# Side-chain swaps in a minibinder against an MmcQ/YjbR family protein

The starting design is an 80-residue minibinder that sets three strands, its first helix and a loop against an MmcQ/YjbR family DNA-binding protein from Flavobacteriaceae.

Target: MIPYDFILERLYPLELRHKKMFGIDAFYYKEKIVFCLREKESNNDDNGVWIATKIDFHESLKEQIKDLRMIKMYPIKSWILLPADSDYFEEGVETIATLIKQNSPYVGVIPKPKKKKKKNTTK

Starting design: NDPNTMYLFMFVDGKLMDVMRTNALDYESDEEIEEQFDAQFGDLGGHTSNLVIVSPEEAQKISSEDELLALARKKLAELQ

In silico complex, binder last:
Amino acid sequence: MIPYDFILERLYPLELRHKKMFGIDAFYYKEKIVFCLREKESNNDDNGVWIATKIDFHESLKEQIKDLRMIKMYPIKSWILLPADSDYFEEGVETIATLIKQNSPYVGVIPKPKKKKKKNTTK
Amino acid sequence: NDPNTMYLFMFVDGKLMDVMRTNALDYESDEEIEEQFDAQFGDLGGHTSNLVIVSPEEAQKISSEDELLALARKKLAELQ
Repeated sequence: MIPYDFILERLYPLELRHKKMFGIDAFYYKEKIVFCLREKESNNDDNGVWIATKIDFHESLKEQIKDLRMIKMYPIKSWILLPADSDYFEEGVETIATLIKQNSPYVGVIPKPKKKKKKNTTK
Repeated sequence: NDPNTMYLFMFVDGKLMDVMRTNALDYESDEEIEEQFDAQFGDLGGHTSNLVIVSPEEAQKISSEDELLALARKKLAELQ
């Protein structure tokens, strides 16, 4: 079951692709990952909407969405969290959906594969 | 008892951040798993993330969580 799935209603009629890994539901629009949804018992302070963005855009997003903060359990600066327990959660979700519909550069990252080292690890 | 059980390990800056048990049949290939990981965790704004896959064949040879973690850390070292 997808947590906070009312965000998908706000994104209608956009077509999103859905993938899940490490208990987190990731959503893609066109070539971009746009957000993840997390609702787990462990590290539940970090439950909510993980907004895919660049660190340079964090302050601009904070001006538009209340209670955004860095994820505590992963020291990751290229995501910003809208906590599920925020009093402004639903308002924030509405703003996220609006930004995605407007094709805002503030939300969404084109995934870039890491450069891999060649090793003989399967001998 | 599932012969397709495998484990995924997430490390960030060398620190274990998460582990998941999953099923190899849920994926077409290890490359699919790596692409999904890179999309979610590959660009961390100055932090290094690594995915370590413990295959079903490798998992069948492991008899404890300590052995499983030791294998994952060995594989991590080989990526660096």

Binder L8, M10, M20, F37, F41 and L51 gather around target F22, a loop residue next to target M21. Binder V12, M17, L44 and H47 meet a second target loop at Y74, P75 and I76. All structures and binding outcomes here are computational estimates, and none has been measured. Each variant is made from, and compared with, the best design so far, called the parent.

## 1. F to P at position 41

Binder F41, in the first helix, rests against target F22 and I24. Predicted binding with proline worsens sharply. The variant cannot be placed reliably on the target. Proline probably both disturbs the helix and removes a useful aromatic surface.

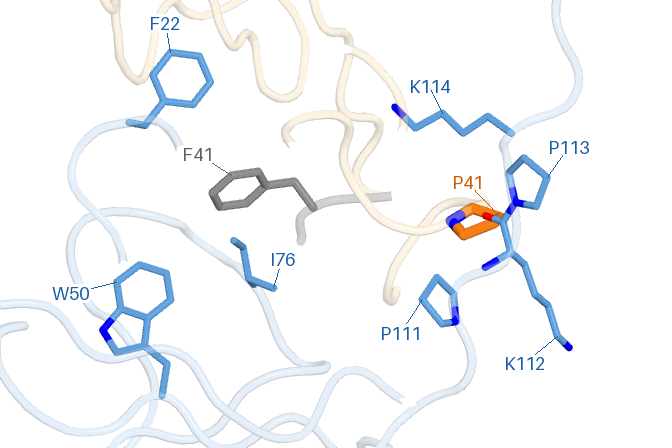
F (gray) to P (orange) at position 41, overlaid on the parent's pose, with target residues including F22, W50 and I76 in blue. Each close-up shows one of several predicted models, with close polar atoms joined by dashes; the text counts only contacts that most of the models share.

## 2. I to P at position 33

Binder I33, in the same helix, only grazes target M21. Set against the parent, the proline variant is far inferior in modelled binding. No dependable complex emerges. With so little direct contact at stake, the likely cause is damage to the helix, since proline lacks a backbone amide hydrogen.

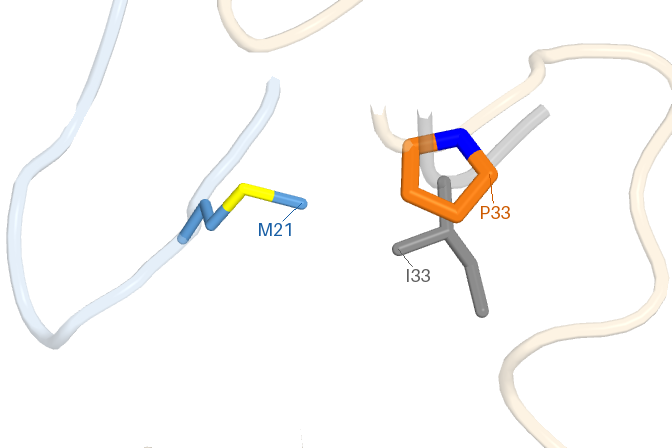
I to P at position 33, overlaid on the parent's pose near target M21.

## 3. D to F at position 18 and Q to W at position 36

Binder D18, in the second strand, touches target F22 and forms a salt bridge with K40. Binder Q36, in the helix, contacts target K19 and M21 and hydrogen-bonds to the K20 backbone. The computed binding call is a large loss. The variant's placement is uncertain. Lost polar pairings or added bulk could be responsible, at either position.

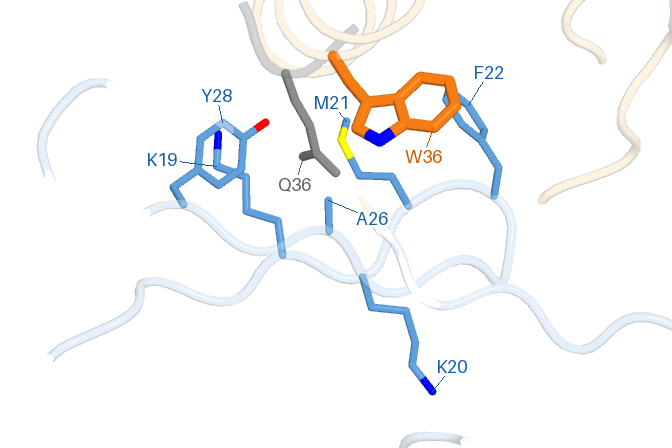
Q to W at position 36, near target K19, K20, M21 and Y28.

## 4. L to F at position 8 and S to W at position 49

Binder L8, in the first strand, lies against target F22, while binder S49, in the third, hydrogen-bonds to target K114. The pair is predicted to reduce affinity greatly. No trustworthy arrangement results. The larger rings may crowd their surroundings, but their effects cannot be separated.

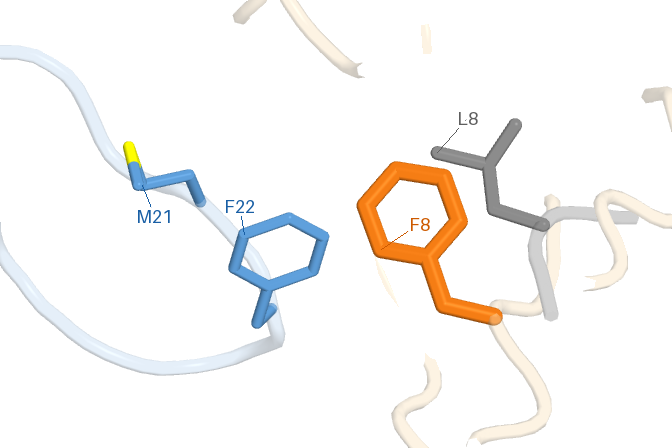
L to F at position 8, beside target M21 and F22.

## 5. L to F at position 8 and Q to F at position 40

Binder L8 touches target F22. Binder Q40, in the helix, contacts target A26 and hydrogen-bonds through its own backbone to target W79. Modelled binding with the two phenylalanines worsens.

Binder F8 still meets target F22, while binder F40 keeps the hydrogen bond and reaches target M21, F22, I24, W50 and W79. The binder shifts, and its D18 loses contact with target F22. The rings may win their contacts by displacing a better overall fit.

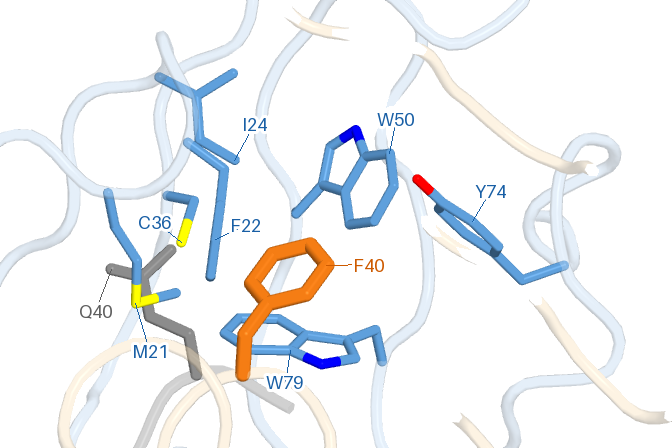
Q to F at position 40, among target M21, F22, I24, W50 and W79.

## 6. F to I at position 37

Binder F37 extends from the helix onto target M21 and F22. Compared with the parent, the isoleucine variant shows far inferior predicted binding. Its position on the target is unresolved. A shorter, branched side chain probably cannot replace the ring's broad face.

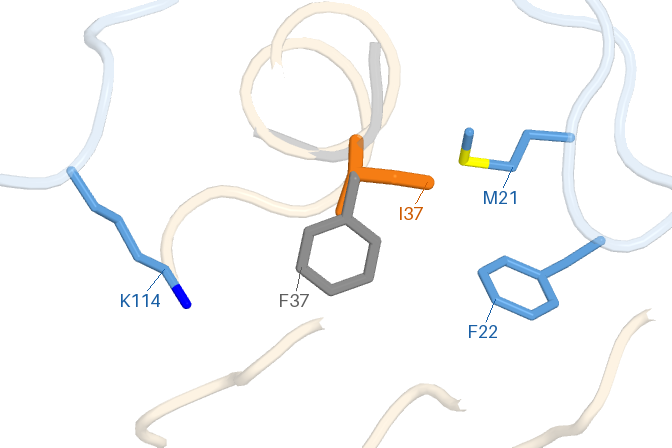
F to I at position 37, overlaid on the parent's pose near target M21, F22 and K114.

## 7. F to M at position 37 and L to F at position 44

Binder F37 covers target M21 and F22, and binder L44, in a loop, touches target I76. The predicted binding call is a heavy loss. No reliable complex is obtained. Removal of the ring at position 37 is a plausible cause, although the loop swap may contribute.

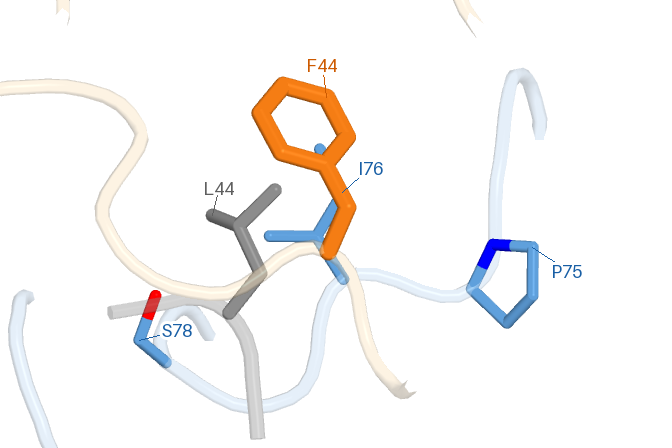
L to F at position 44, near target P75, I76 and S78.

## 8. M to D at position 20

Binder M20, in the second strand, leans on target M21 and F22. Aspartate is predicted to be a strongly affinity-enhancing change, and this variant becomes the parent.

Binder D20 still touches target F22 and now hydrogen-bonds to its backbone, while binder L8 gains contact with target M21. A short carboxylate can accept a hydrogen bond from a backbone amide, which likely anchors the target loop among the surrounding hydrophobic side chains.

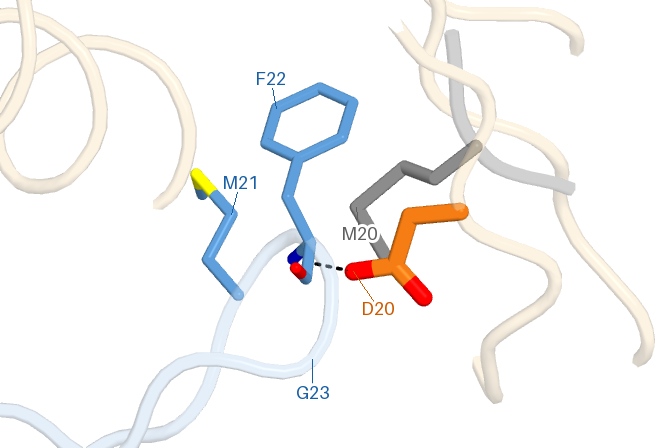
M to D at position 20, beside target M21, F22 and G23.

## 9. F to L at position 37

In the new parent, binder F37 still lies on target M21 and F22. Computed binding with leucine worsens greatly. Binder L37 retains both neighbours and new contacts form with the target's C-terminal tail, but binder Q40 leaves target A26. As with isoleucine and methionine, hydrophobicity alone seems a poor substitute for the ring's size and flat shape.

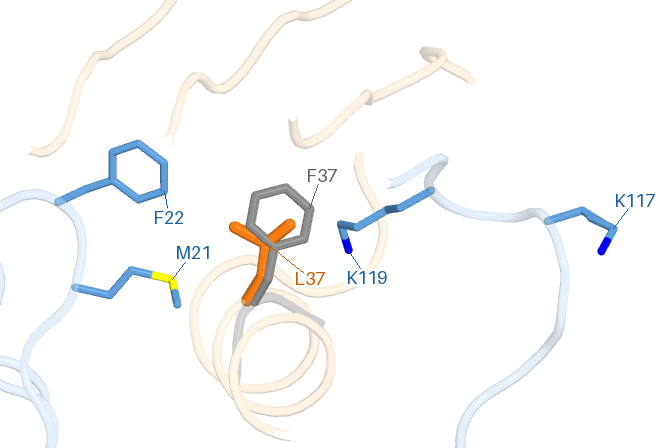
F to L at position 37, with target M21, F22, K117 and K119.

## 10. F to L at position 9

Binder F9, in the first strand, makes only marginal contact with target F22. The leucine variant is indistinguishable from the parent in predicted binding and is not kept. Leucine also just brushes target F22, suggesting that this position adds little to the interface.

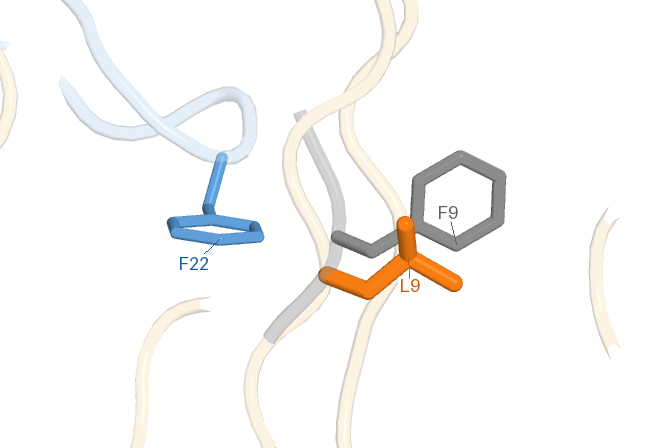
F to L at position 9, near target F22.

## 11. D to E at position 38

Binder D38, in the helix, sits against target K114. The computed binding call is essentially no change, so aspartate stays. Glutamate preserves the contact and the charge, and the flexible lysine probably accommodates its extra length.

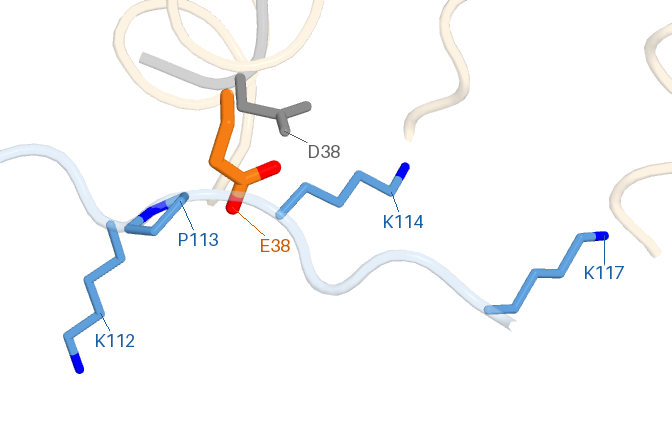
D to E at position 38, near target K112, P113, K114 and K117.

## 12. V to I at position 12 and Q to I at position 40

Binder V12, in the first strand, has no consistent target contact in this parent. Binder Q40 touches target A26 and hydrogen-bonds through its backbone to target W79. The pair is predicted to enhance affinity, and both swaps are carried forward.

Binder I12 reaches target Y74 and P75, and binder I40 adds target C36 to the existing contacts. Binder D43 gains a salt bridge with target K112, while binder Q36 loses its hydrogen bond to target K20. Modest additions of nonpolar surface probably improve the fit, though neither swap can be credited alone.

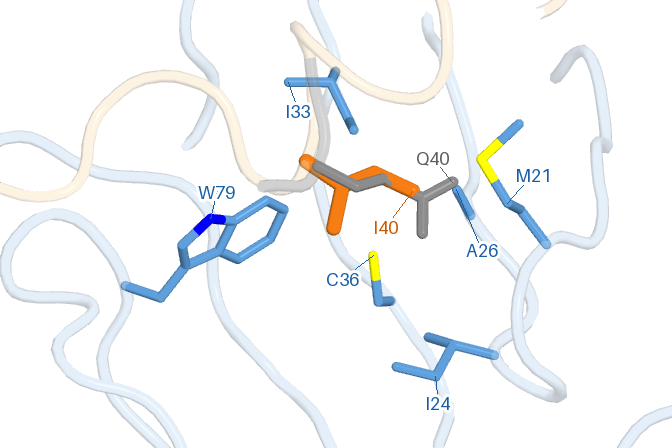
Q to I at position 40, among target residues including A26, C36 and W79.

## 13. D to G at position 20

Binder D20 contacts target F22 and hydrogen-bonds to its backbone. Predicted binding with glycine worsens. Glycine scarcely reaches target F22 and the hydrogen bond disappears, supporting the idea that aspartate does more than relieve methionine's bulk.

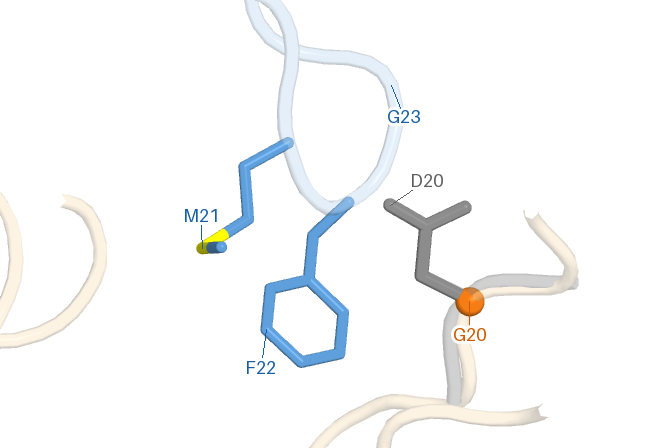
D to G at position 20, beside target M21, F22 and G23.

## 14. D to P at position 18 and I to V at position 33

Binder D18 touches target F22 and pairs with target K40, while binder I33 skims target M21. Against the parent, this variant's modelled binding is far inferior.

Binder P18 only grazes target Y74, and binder V33 only grazes target F22. The binder moves, its D20 taking over the salt bridge to target K40 and its M10 leaving target F22. Proline may distort the strand as well as remove the charge, but the valine's share is unknown.

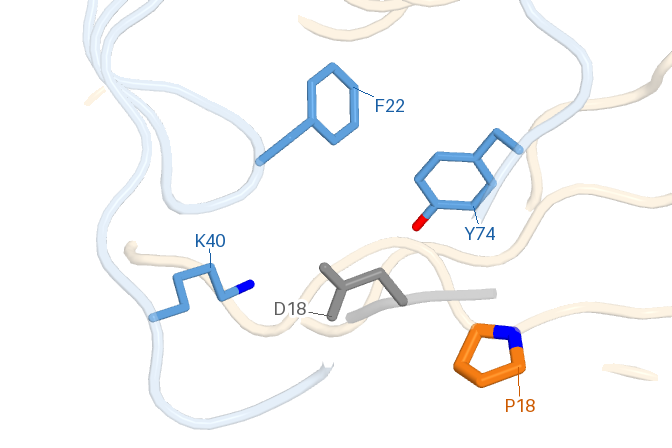
D to P at position 18, with target F22, K40 and Y74.

## 15. M to E at position 17

Binder M17, in the second strand, rests on target Y74. The predicted binding call is a gain, and the variant becomes the parent.

Glutamate itself hardly touches target Y74. The binder settles differently: its Y27 and F41 reach target M21, and its D43 hydrogen-bonds to the target S78 backbone. Binder M10 leaves target Y74, and hydrogen bonds to target K20 and W79 are lost. The benefit may come from this repositioning, since glutamate's own contacts do not explain it.

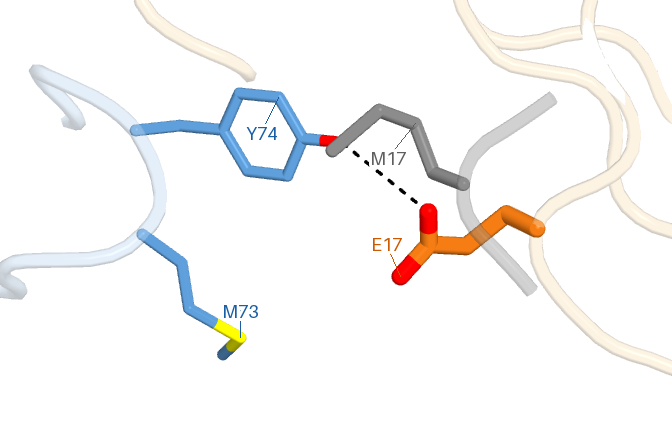
M to E at position 17, near target M73 and Y74.

## 16. E to M at position 17 and N to D at position 50

Binder E17 lightly brushes target Y74, and binder N50, in the third strand, has no persistent target contact. Together the swaps are predicted to reduce affinity.

Methionine regains target Y74, but the contacts with target M21 and S78 acquired in variant 15 disappear. Binder D50 finds no steady partner. Undoing the previous swap is the likely cause, although an effect of the new aspartate cannot be excluded.

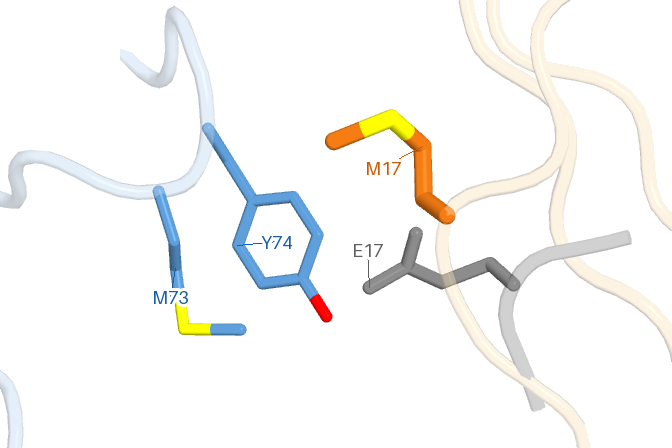
E to M at position 17, near target M73 and Y74.

## 17. D to I at position 20

Binder D20 lies against target F22, hydrogen-bonded to its backbone. Computed binding with isoleucine worsens sharply. Isoleucine keeps the contact without the bond. Binder L8 and Y27 lose target M21, and binder F41 loses target I24. Nonpolar bulk here may leave a target backbone group unpaired while loosening the neighbouring packing.

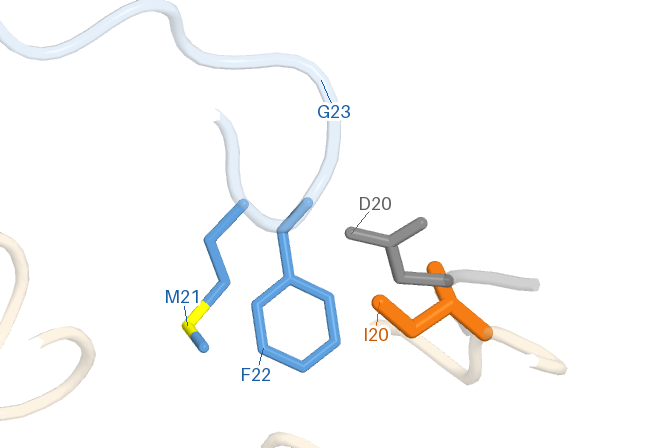
D to I at position 20, beside target M21, F22 and G23.

## 18. D to E at position 18

Binder D18 meets target F22 and forms the salt bridge with target K40. Beside the parent, the glutamate variant is far inferior in predicted binding.

Binder E18 holds no steady target contact. The binder shifts, separating its M10 from target F22, its F37 from target M21 and its I40 from target A26, despite some gains elsewhere. Because the charge is unchanged, side-chain length appears decisive.

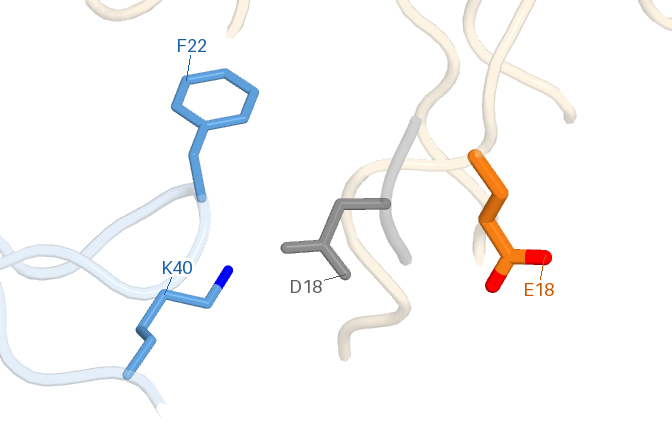
D to E at position 18, with target F22 and K40.

## 19. Q to L at position 36

Binder Q36 lies along target K19 and M21. Leucine is predicted to be roughly affinity-neutral, and the parent is retained. Binder L36 keeps both contacts and adds target Y28, while binder A39 loses target Y28 and P111. These and other exchanges nearby probably offset one another.

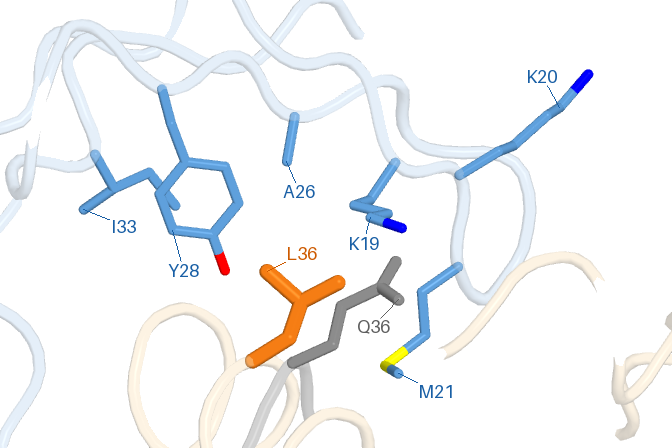
Q to L at position 36, near target K19, M21 and Y28.

## The final design and what the target favors

The best design is variant 15, whose predicted binding is far better than the start's and whose interface is modelled with confidence. It carries V to I at position 12, M to E at position 17, M to D at position 20 and Q to I at position 40.

Final design: NDPNTMYLFMFIDGKLEDVDRTNALDYESDEEIEEQFDAIFGDLGGHTSNLVIVSPEEAQKISSEDELLALARKKLAELQ

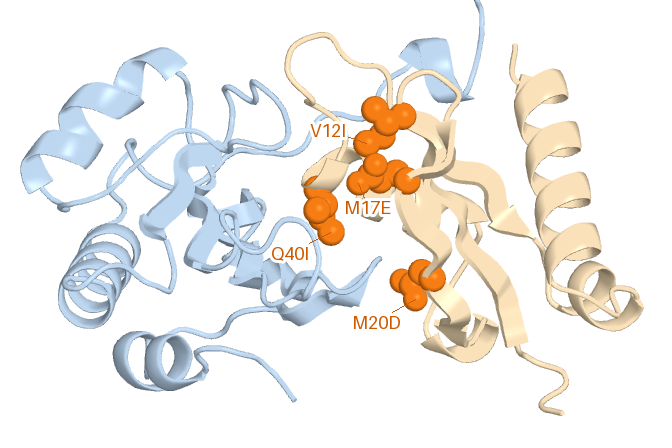
The final complex, with the target pale blue, the binder pale orange and side chains that differ from the start as orange spheres.

The predictions favor a close hydrophobic fit around target M21 and F22, supplied by binder L8, M10, Y27, F37, F41 and L51. Phenylalanine is preferred at binder position 37, where no aliphatic replacement matches it. Beside this cluster they favor two short acids, binder D18 for the salt bridge to target K40 and binder D20 for the target F22 backbone.

They also favor isoleucines at binder positions 12 and 40, tested only together, and glutamate over methionine at 17. Binder positions 9, 36 and 38 tolerate the swaps tried. The predictions argue against proline in the binder's interface helix, a longer acid at 18, and glycine or nonpolar residues at 20. Every paired swap that introduces an aromatic ring also lowers predicted binding, even where the ring reaches more of the target.